# Tuning a minibinder against a DUF1722 domain

The target is a DUF1722 domain-containing protein from the TACK group.

Target sequence: MLKEIPPLKVDSLSLADIHQFVYERFFEAKNHNDLNELIRFHTNNKYLFMAHSPNHLKKLGNLVANKNKDNPKEIFEKYYLIMRRLLQKNPTSRSHLNTVYHIVSHFSKDLTKEQKNEFLKIIENLKVDEKELRDILLTLKNWTMKFDKRYLIRQTYFLLFT

Starting binder: MSRAIRLLALEVKQLKPLEGFPFDEEDAKDILQSYRFMKRHSYLEGTPEYKELYRQFLRIVEKILSRASPKNFKLPEKVLKVIQ

All structures and outcomes here are computed predictions, and none has been checked at the bench.

## 1. Mutant L10D

Predicted affinity after L10D stands far below that of the starting design, which remains the current lead. Binder L10, on helix 1, nestles among target L13, D17, I18, F21 and L159, whereas the mutant has no reliable binding geometry. Aspartate probably suffers from burial in this mostly greasy pocket, next to another acid.

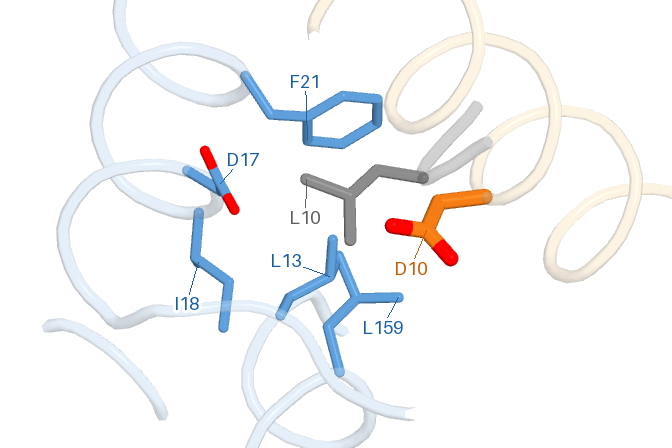
L10D among target L13, D17, I18, F21 and L159, with the old side chain gray, the new one orange and target residues blue. Each close-up shows one of several predicted models, with close polar atoms joined by dashes; only those that persist from model to model count as bonds in the text.

## 2. Mutant K13M, P17G

Following K13M and P17G, the binder is predicted to bind much less tightly. In helix 1, K13 lies against target L13 and hydrogen-bonds to the target's T162 backbone, while P17 rests on target I153. The mutant cannot be placed with confidence. Methionine cannot make that hydrogen bond, and glycine removes a rigid, nonpolar ring, so either might contribute.

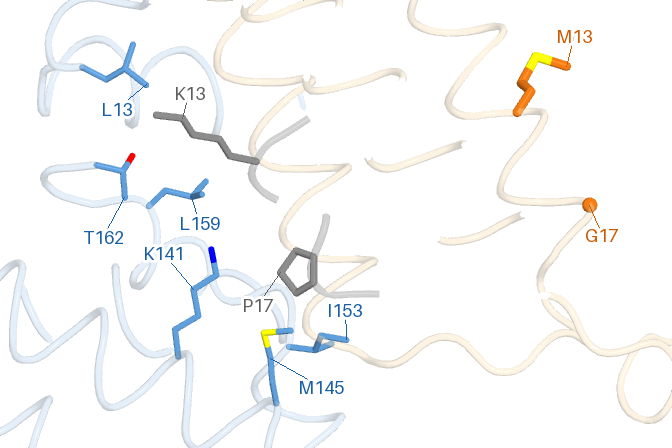
K13M and P17G, overlaid on the earlier pose, near target L13, I153 and T162.

## 3. Mutant R3K

Modelled binding by the R3K variant resembles that of the current lead, so R3 stays. Both side chains lean on target Q20 from helix 1, suggesting that either long, basic residue serves.

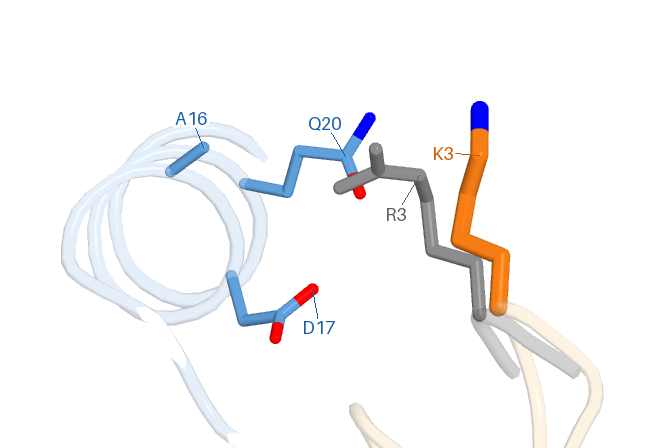
R3K beside target A16, D17 and Q20.

## 4. Mutant A9L, F37L

The A9L, F37L variant is expected to bind far more weakly than the current lead. Binder A9 touches target V10, and F37, on helix 2, sits against target F21 and E24. No dependable complex emerges for the mutant. Crowding at position 9 and loss of the aromatic face at 37 are both plausible causes.

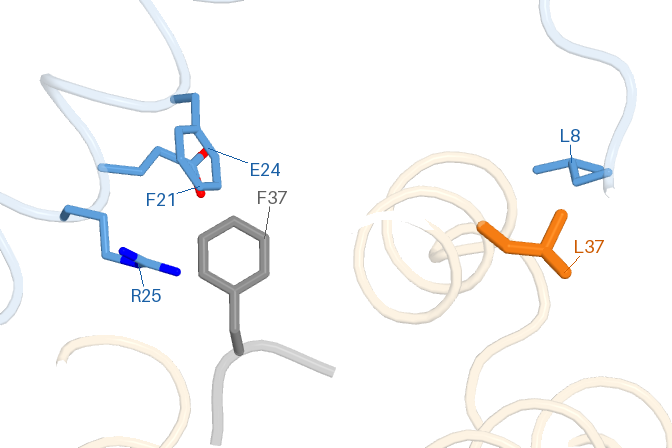
F37L, overlaid on the earlier pose, near target F21, E24 and R25.

## 5. Mutant R36Y, L53T

Computed affinity after R36Y and L53T falls far below the current lead's. Binder R36 only grazes target E28 and H32, while L53, on helix 3, contacts target L8. The mutant's placement is uncertain. It gives up a positive charge near an acid and a large hydrophobic side chain, and their effects cannot be separated.

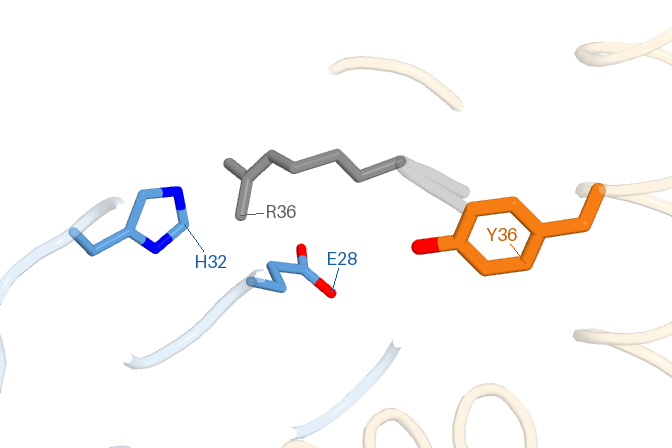
R36Y, overlaid on the earlier pose, beside target E28 and H32.

## 6. Mutant L7R, L10R

With L7R and L10R, the binder is expected to hold the target much less tightly. L7 normally covers target Q20 and F21, next to the pocket that L10 fills, and the mutant finds no convincing pose. As with L10D, putting charge on this hydrophobic face is the likely problem.

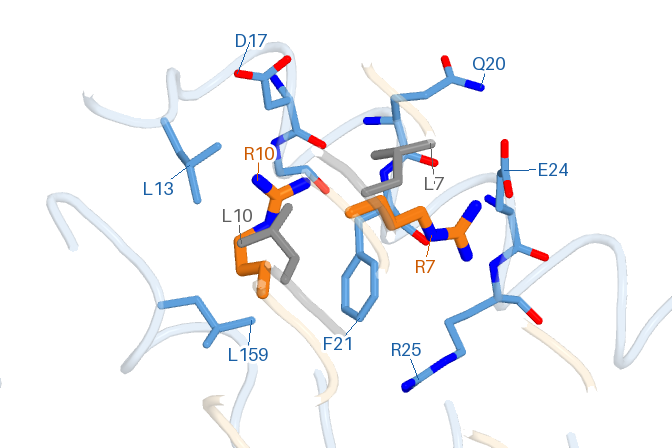
L7R and L10R, overlaid on the earlier pose, near target L13, I18, Q20, F21 and L159.

## 7. Mutant A9K, E11F

Predicted binding by the A9K, E11F variant surpasses that of the current lead, and both substitutions carry forward. Binder E11 trades salt bridges with target R25 and R154 for a phenyl ring against target F21, E24 and R25. K9 merely brushes target D11 and L13, in place of alanine's contact with V10.

Binder D24 and D27 now pair with target R154, perhaps compensating for the lost acid. The added aromatic packing is an attractive explanation, though E11F is not tested alone.

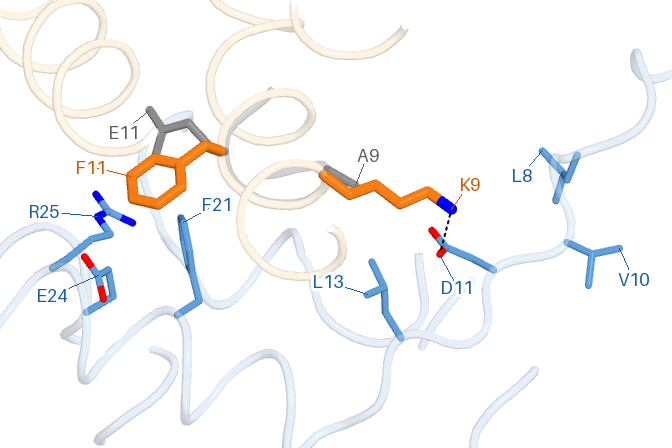
A9K and E11F with target V10, D11, L13, F21, E24 and R25.

## 8. Mutant R36K, F37M

The R36K, F37M variant should, by prediction, bind far more weakly than the current lead. In that design, binder R36 forms a salt bridge with target E28 and F37 lies on target E24. The mutant yields no trustworthy pose. Charge and hydrophobicity are preserved, so arginine's reach or the ring's shape may matter.

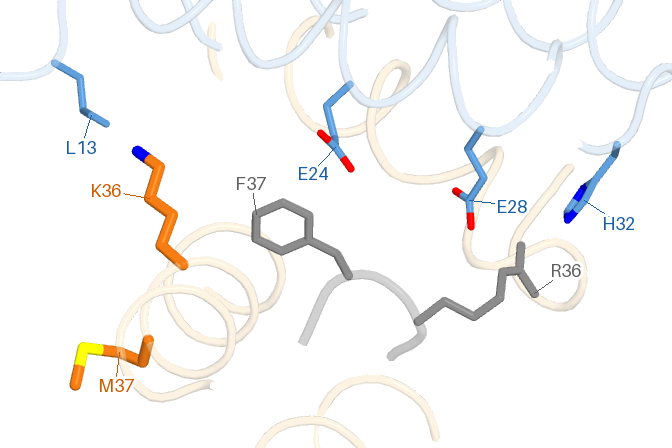
R36K and F37M, overlaid on the earlier pose, near target E24, E28 and H32.

## 9. Mutant P22K, R36E

Modelled affinity after P22K and R36E stands well below the current lead's, a large drop. Binder loop position 22 keeps its backbone hydrogen bond to target R150, but E36 loses the bridge to target E28, and the binder shifts. Repulsion between the acids could be responsible, as could a looser loop without proline.

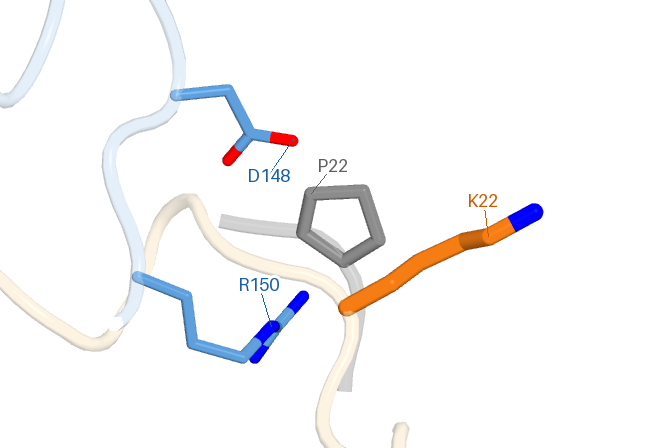
P22K beside target D148 and R150.

## 10. Mutant R6Y, F11L, L18E, F23L

Following R6Y, F11L, L18E and F23L, the binder is predicted to bind much less tightly. Y6 touches target L8, abandoning arginine's contact with target L13 and salt bridge to D17. L11 keeps target F21 but loses E24 and R25. Position 18 moves from target R154 to I153, and loop position 23 loses a faint contact with target R150. The lost bridge and smaller side chain at 11 are reasonable suspects.

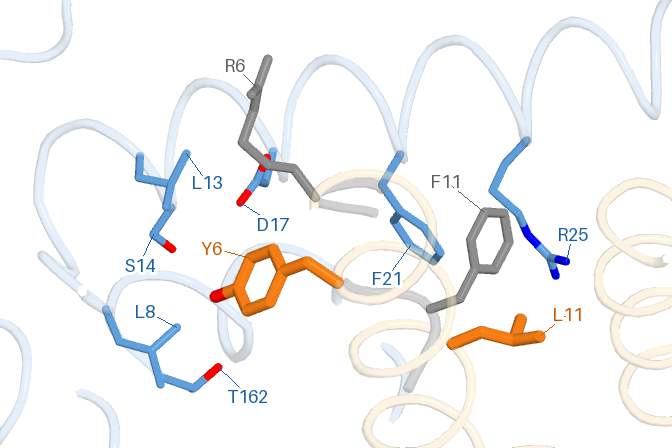
R6Y and F11L with target L8, L13, D17, F21 and R25.

## 11. Mutant Q14L

Computed binding by the Q14L variant exceeds the current lead's, and L14 is kept. In the F11 background, binder Q14 only skims target F21, R25, R154 and L159. Leucine settles onto target F21, probably extending helix 1's hydrophobic face. This single substitution helps even though binder F11 loses contact with target E24, and binder L18 with target R154.

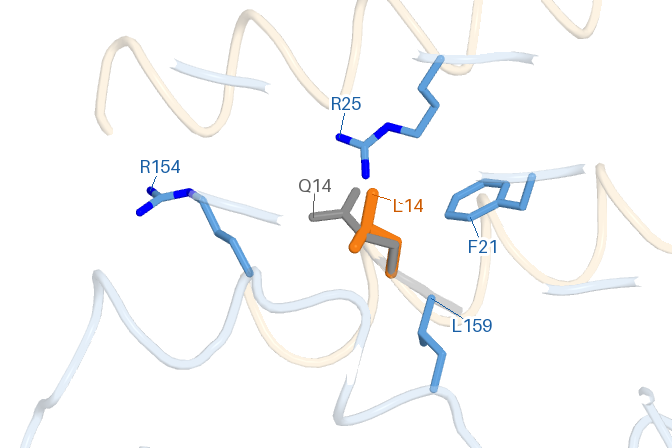
Q14L among target F21, R25, R154 and L159.

## 12. Mutant E26Q, E52M

The E26Q, E52M variant is expected to show far weaker binding than the current lead. Binder E26, on helix 2, lies against target R40 and R154 and forms a salt bridge with that R40. E52 has no lasting target contact. The mutant's pose is unresolved, and neutralizing an acid beside arginines may be part of the reason.

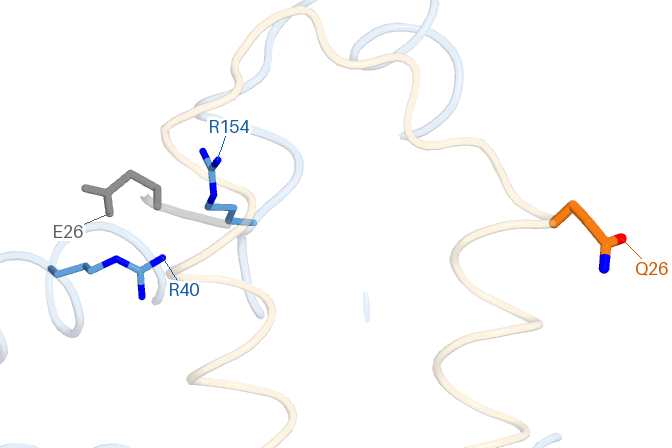
E26Q, overlaid on the earlier pose, beside target R40 and R154.

## 13. Mutant R3S, E52M

Predicted affinity after R3S and E52M sits far below the current lead's. Again no reliable complex forms in the model. Serine may be too short to replace R3 against target Q20. However, E52M is shared with the previous mutant and could hurt both, in a way the contacts do not explain.

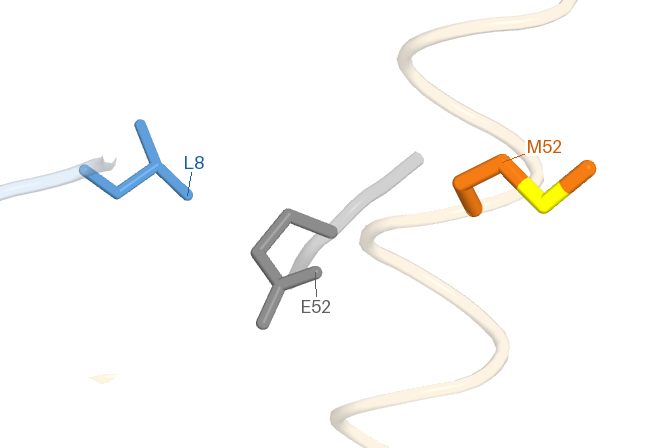
E52M, overlaid on the earlier pose, near target L8.

## 14. Mutant L8I, F11E, L14Q, Q33E

With L8I, F11E, L14Q and Q33E, the binder is modelled as binding much less tightly. Position 8 stays off the interface. E11 regains its bridges to target R25 and R154, and Q14 hydrogen-bonds to R154. E33 swaps glutamine's contact with target E28 for bridges to target R25 and R40. The extra polar contacts apparently do not make up for removing F11 and L14 from target F21, though the other substitutions may contribute.

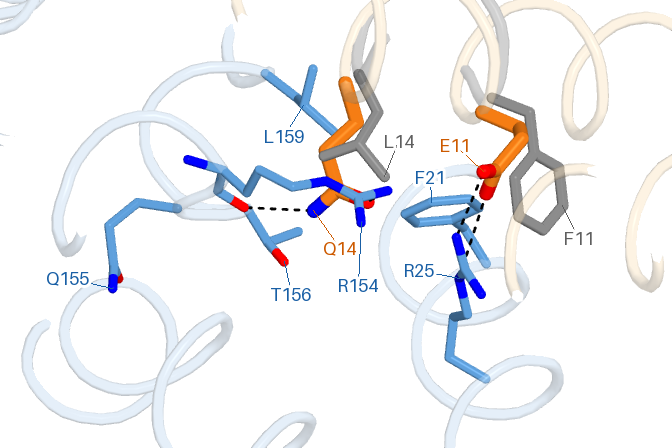
F11E and L14Q with target F21, R25, R154 and L159.

## 15. Mutant K13S, H41Y, F73A, P76A

Predicted binding by the K13S, H41Y, F73A, P76A variant surpasses the current lead's, and all four carry forward. S13 just reaches target L159, giving up lysine's contacts with target V10, L13 and the T162 backbone. Binder positions 41 (helix 2), 73 and 76 (helix 4) make no steady target contact before or after. The contacts do not account for this gain.

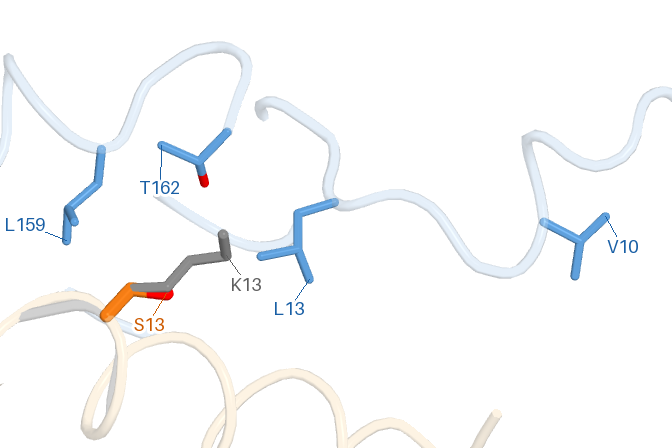
K13S near target V10, L13, L159 and T162.

## 16. Mutant L7N, S13M

The L7N, S13M variant is expected to bind on par with the current lead, which is retained. N7 keeps leucine's contact with target F21 but loses E24, while M13 gains packing against target L13, L159 and T162. These effects may cancel. Methionine's acceptability here points toward P17G as mutant 2's problem, although the backgrounds differ.

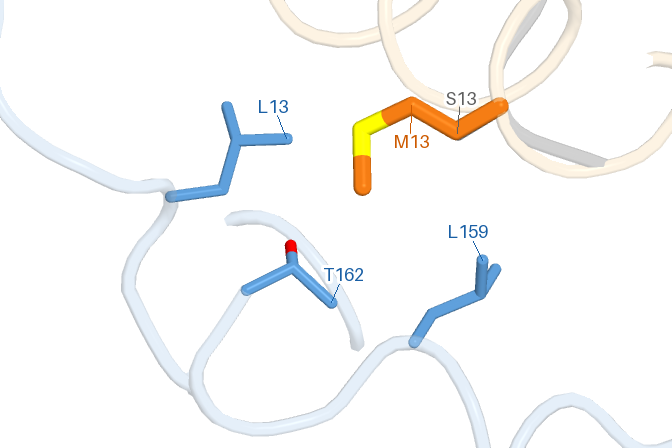
S13M beside target L13, L159 and T162.

## 17. Mutant R6K, D24T, R36G, F37H

Computed affinity after R6K, D24T, R36G and F37H stands below the current lead's. K6 preserves the bridge to target D17, and H37 still touches target E24. T24 loses aspartate's bridges to target R150 and R154, and G36 loses the one to target E28. Those missing charge pairs are the likeliest cause.

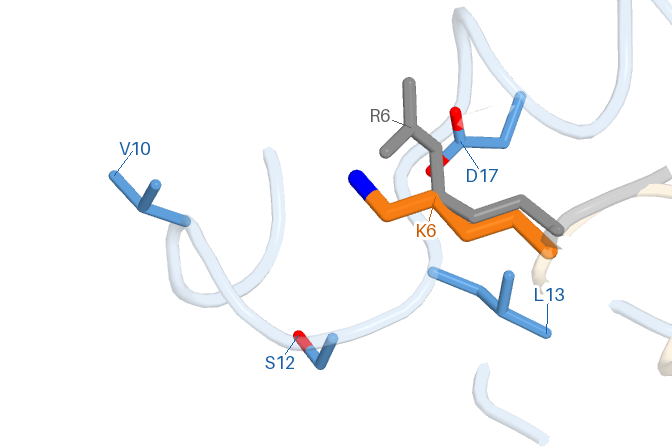
R6K with target V10, S12, L13 and D17.

## What the predictions favor

The best design is mutant 15, carrying A9K, E11F, K13S, Q14L, H41Y, F73A and P76A. It has a confidently modelled interface and far better predicted binding than the start.

Final binder: MSRAIRLLKLFVSLLKPLEGFPFDEEDAKDILQSYRFMKRYSYLEGTPEYKELYRQFLRIVEKILSRASPKNAKLAEKVLKVIQ

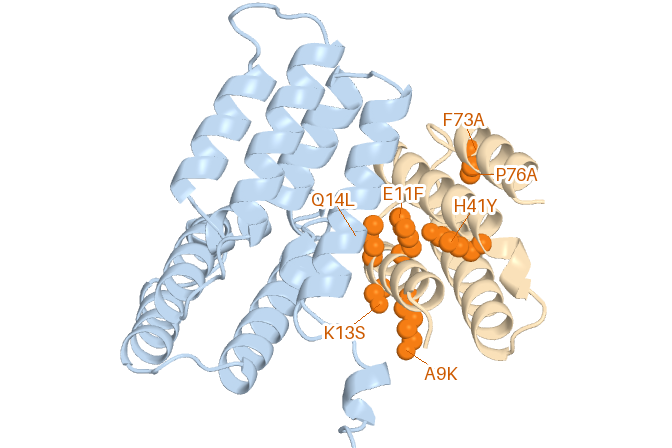
The final complex, with the target pale blue, the binder pale orange and side chains changed from the start as orange spheres.

The predictions favor a hydrophobic helix 1 face around target F21: leucine at binder position 10, phenylalanine at 11 and leucine at 14, with positions 7 and 13 more forgiving. Binder P17 and F21 cover a second patch around target I153.

Around these patches, the models favor complementary charge. Acids at binder 24, 26, 27 and 30 meet the target's R25, R40, R150 and R154. Basic residues at binder 6, 36 and 40 pair with target D17, E28 and E24, respectively.

Avoid charge at position 10, and be wary of polar residues at 11 and 14 or of removing the acids at 24 and 26. Every mutant replacing R36 or F37 is predicted to bind more weakly, so both are worth keeping, although neither is changed alone.